The surface covered by the binder was a mostly helical face of a DUF2019 domain-containing protein from Bacteroidota, where hydrophobic side chains lay among polar and charged ones. The binder was a nanobody, making contact through all three CDR loops and part of its framework.

Target sequence: MDKLITDYIELATNHVELLFDGDSKKANKIHKKLMDIVLKIRKDKSLHGLYFDLLENKIITVRMWTAVEFSNTFEEKALRKLIEIEKLDSILSLTAYSLIDSIKKGMIKKVNWIDE

Starting nanobody: QVQLQESGGGLVQAGGSLRLSCAASGGTKGISVFAWFRQAPGKAREFAAGINVRYDRTDYEDSVKGRFTISRDNAKNTMYLQMNSLKPEDTAVYYCAALVLFFFFRFGFFHFKIYWGKGTQVTVSS

Numbering runs sequentially along each chain, with no antibody scheme. All structures and outcomes here were computed, and remain predictions untested by experiment.

Trial 1 made G108E in the binder's CDR3, where the glycine backbone had hydrogen-bonded to target R42. I'd call G108E a predicted winner for binding, and it became the current lead. The glutamate formed a salt bridge with R42 and lay against target K109, so an acid probably suited this basic patch. Binder F107 also shifted onto target M107 and I108.

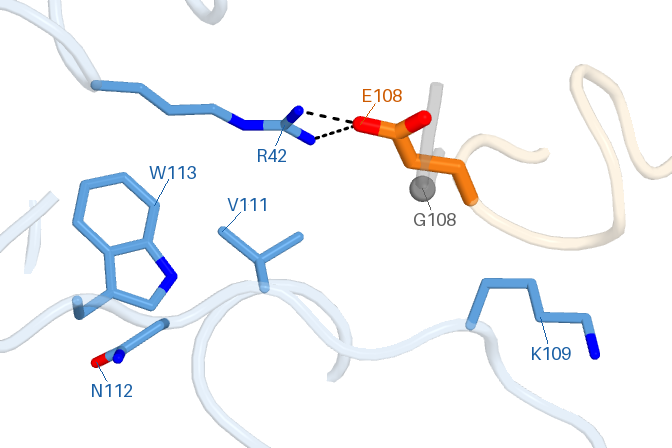
G108E beside target R42 and K109, with the old side chain gray, the new one orange and target residues blue. Throughout, dashed lines are the polar contacts of just the one model drawn; the text counts only contacts that most of the models share.

Trial 2 tested L99F in CDR3, replacing a leucine nestled against target I91, L92 and T95. Introducing L99F was predicted to lower binding sharply. No reliable pose emerged, so crowding by the larger ring was only a plausible guess.

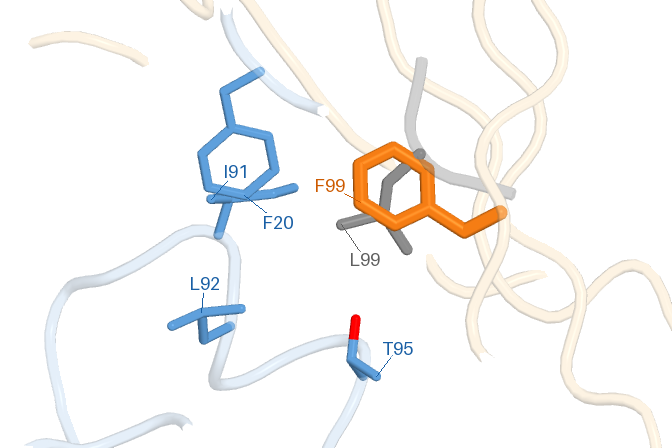
L99F with target I91, L92 and T95.

Trial 3 made Y55R in CDR2, where tyrosine had touched target Y97 and hydrogen-bonded to D101. Think of Y55R as a downgrade to modelled binding. Arginine kept the Y97 contact and formed a salt bridge with target E86, which apparently did not repay the loss of D101.

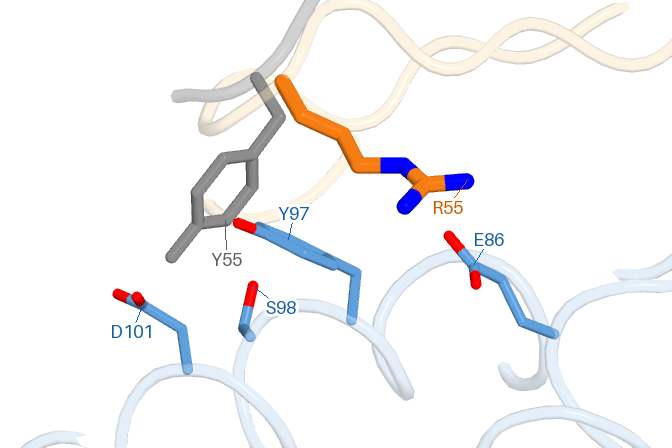
Y55R with target E86, Y97 and D101.

Trial 4 tested F110N in CDR3. The ring had sat among target M64, W65, V68 and L99, while the backbone hydrogen-bonded to H31 and W65. With F110N, the binder was expected to bind far less avidly. The complex could not be modelled confidently, but a small polar amide presumably made a poor filling for this hydrophobic pocket.

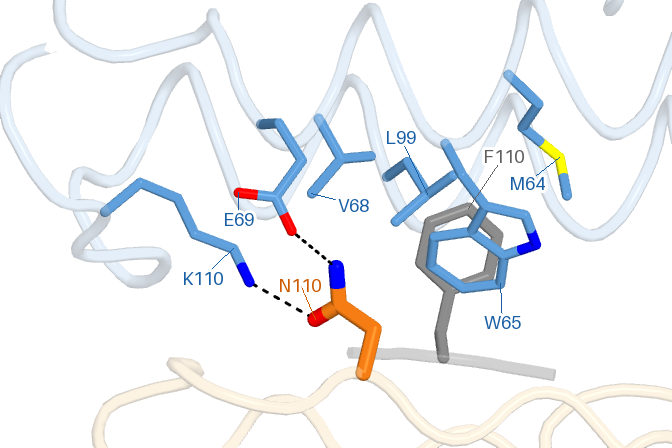
F110N with target M64, W65 and V68.

Trial 5 made K113E in CDR3, where lysine had only grazed target L19, S24 and N28. On the matter of K113E, predicted binding improved, and the mutation joined G108E in the current lead. Glutamate settled against S24 and hydrogen-bonded to N28. That closer polar fit seemingly outweighed losses elsewhere, including binder H111's contact with target H15.

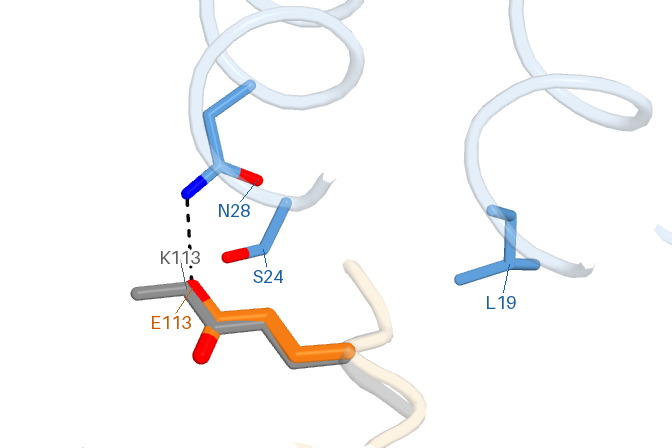
K113E with target L19, S24 and N28.

Trial 6 tested F107E in CDR3. The phenylalanine had rested on target M107 and I108, sharing a backbone hydrogen bond with K109. I'd call F107E a loser for predicted binding. Those contacts gave way to a backbone hydrogen bond to target R42, and binder E108 lost its salt bridges to R42 and K109. The ring may have helped position its neighbour.

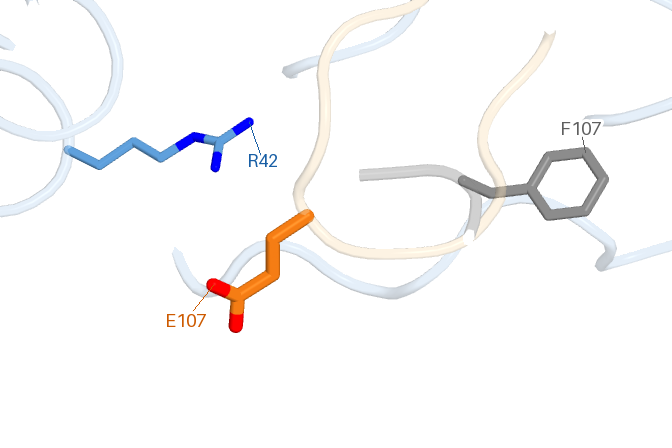
F107E with target R42, the old binder laid onto the new pose.

Trial 7 made F109H in CDR3, where the ring had lain against target M35, V38, L39 and R42. Introducing F109H lowered computed binding. Histidine kept M35 but turned toward target H31 and W65, hydrogen-bonding to the former. A polar ring probably suited the original, largely hydrophobic patch less well.

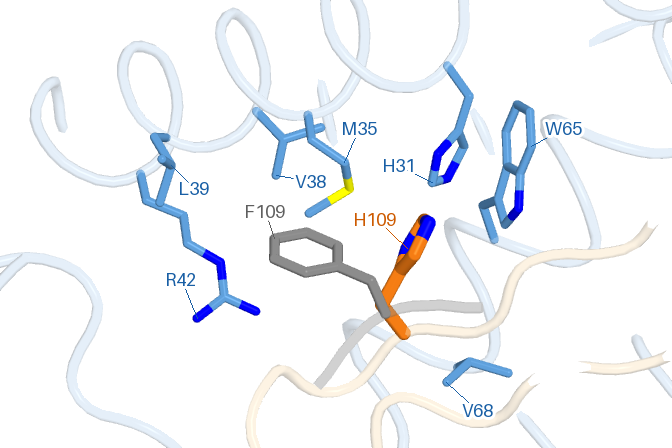
F109H with target H31, M35, V38, L39, R42 and W65.

Trial 8 tested I114L in CDR3, at an isoleucine touching target L19 and F20. Think of I114L as neutral for predicted binding; the current lead stayed as it was. Leucine covered the same two residues, as one might expect of an equally sized hydrophobic side chain, while binder H111 gained a hydrogen bond to target N28.

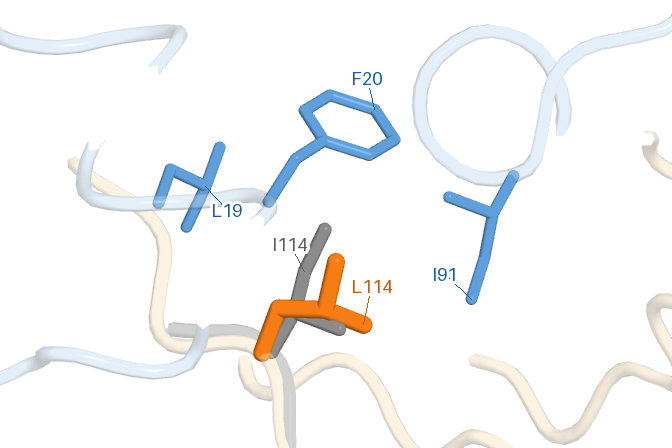
I114L with target L19, F20 and I91.

Trial 9 paired F103L with F107L in CDR3. F103 had touched target L99, while F107 had engaged target M107, I108 and K109. With both mutations, the binder was predicted to bind less avidly. L103 scarcely reached the target, L107 made a backbone hydrogen bond to target R42, and binder E108 again lost both salt bridges. The resemblance to trial 6 hinted at position 107, though neither mutation was tested alone.

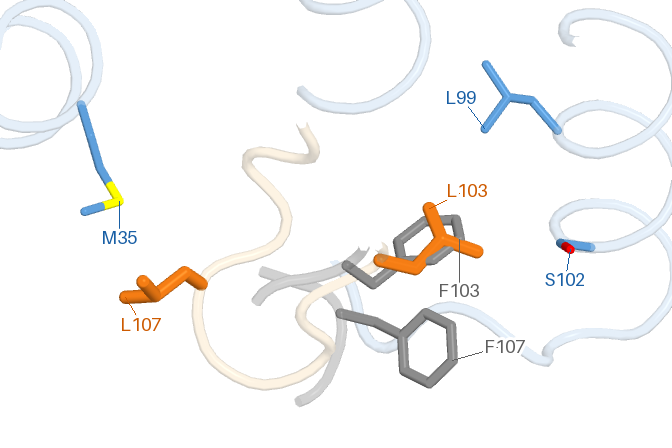
F103L and F107L with target M35, L99 and S102, the old binder laid onto the new pose.

Trial 10 made F109Y, returning to the CDR3 ring that met target M35, V38, L39 and R42. As for F109Y, modelled binding suffered. Tyrosine retained only M35, and binder F107 lost its backbone bond to target K109. As with histidine, added polarity seemed unwelcome here.

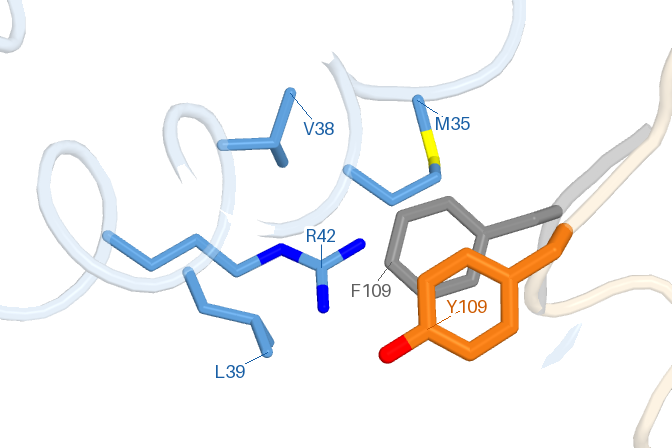
F109Y with target M35, V38, L39 and R42.

Trial 11 combined L99R and F112G in CDR3. The leucine had touched target I91, L92 and T95, and the phenylalanine had spanned target L19, T61, M64, L92 and T95. I'd call this pair a heavy loser for predicted binding. There was no trustworthy pose to inspect. Burying a charge, removing a large ring, or both could have been responsible.

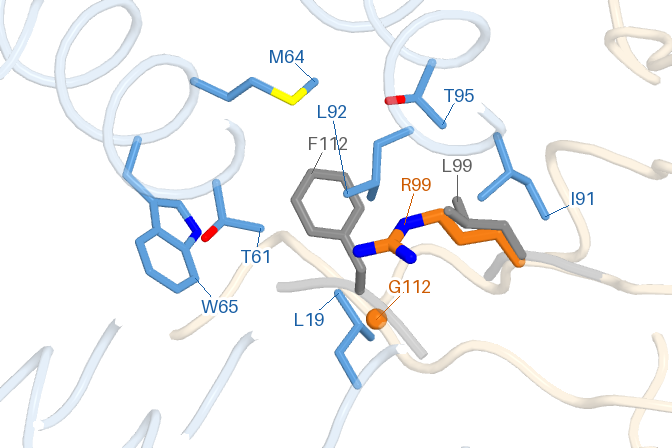
L99R and F112G with target L19, M64, I91, L92 and T95, the variant laid onto the earlier design's pose.

Trial 12 tested A35Y in CDR1, where alanine had abutted target I91. Introducing A35Y was expected to lower binding greatly. Tyrosine reached target F20 and hydrogen-bonded to T95 and the I91 backbone, but binder V33 lost I91, and framework F47 lost target D89 and S90. The added bulk probably disturbed the surrounding fit more than the new bonds could offset.

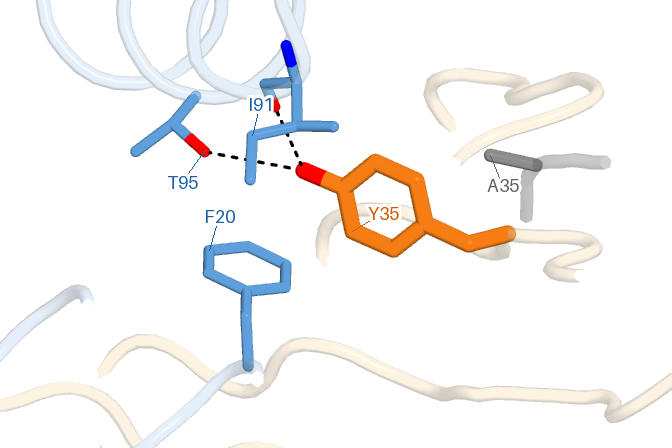
A35Y with target F20, I91 and T95.

Trial 13 combined H111N and I114L in CDR3. The histidine had leaned on target H31, and the isoleucine on target L19 and F20. Think of this pair as an upgrade to predicted binding; both entered the current lead. N111 kept H31 and hydrogen-bonded to target H15 and N28, while L114 preserved the isoleucine's contacts. Because I114L alone had been neutral, the asparagine's bonds were the likelier cause.

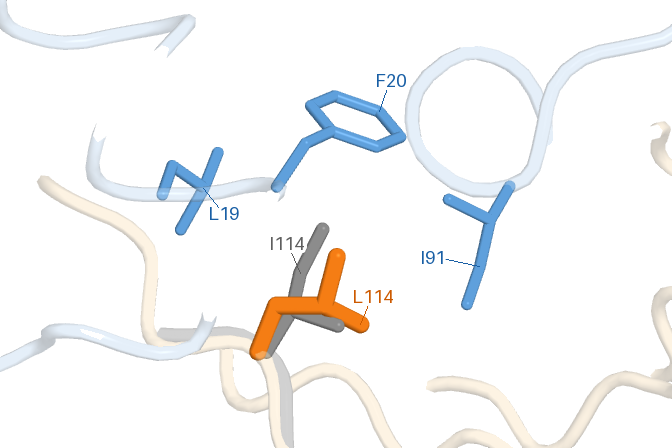
I114L with target L19, F20 and I91.

Trial 14 paired S32G in CDR1 with L99T in CDR3. The serine had merely brushed target T95 and S98, and the leucine had pressed against target I91 and L92. With these mutations, the binder was expected to bind much less avidly. G32 made no stable contact, T99 kept only I91, and binder E108 lost its salt bridge to target K109. Reduced hydrophobic packing or a looser CDR1 might have contributed.

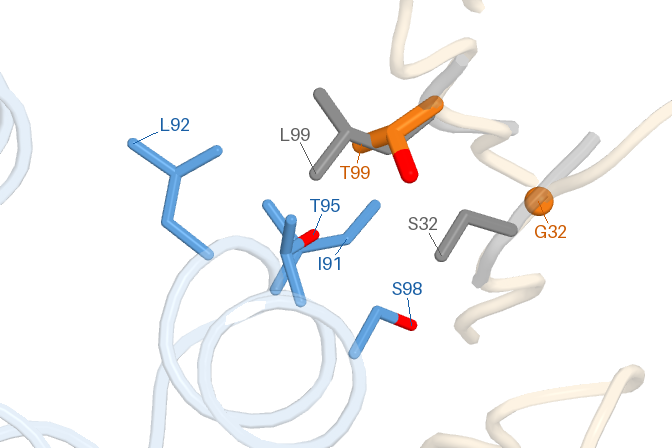
S32G and L99T with target I91, L92, T95 and S98.

Trial 15 combined V33F in CDR1 with Y55E in CDR2. The valine had touched target I91 and L94, while the tyrosine had contacted target Y97 and S98 and hydrogen-bonded to D101. On the matter of this pair, computed binding suffered badly. F33 traded I91 for T95, E55 hydrogen-bonded to Y97 but brought negative charge near D101, and binder N52 lost its bonds to target L94 and S98. Bulk and repulsion were both plausible causes.

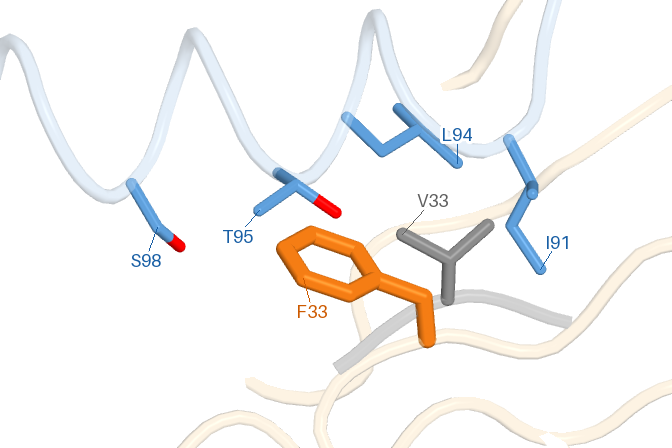
V33F with target I91, L94, T95 and S98.

The best design overall came from trial 13. It carried G108E, H111N, K113E and I114L, and was predicted to bind far better than the starting nanobody.

Final sequence: QVQLQESGGGLVQAGGSLRLSCAASGGTKGISVFAWFRQAPGKAREFAAGINVRYDRTDYEDSVKGRFTISRDNAKNTMYLQMNSLKPEDTAVYYCAALVLFFFFRFEFFNFELYWGKGTQVTVSS

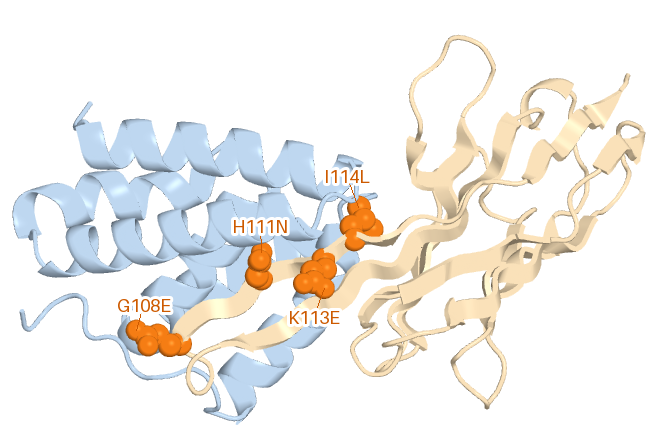
The whole final complex, with the target pale blue, the binder pale orange and side chains that differ from the start as orange spheres.

The predictions favored a hydrophobic CDR3 core with well-matched polar residues around it. In the binder, that meant phenylalanine at 107, 109 and 110, probably also at 112, and leucine at 99 against target I91 and L92. Either leucine or isoleucine served at 114. The preferred polar residues were glutamate at 108 for target R42 and K109, asparagine at 111 for target H15 and N28, and glutamate at 113 for target S24 and N28. Outside CDR3, the predictions favored a small residue at binder position 35 and tyrosine at 55, facing target Y97 and D101. They argued against adding bulk near target I91, making the core rings smaller or more polar, and trading established packing for new hydrogen bonds.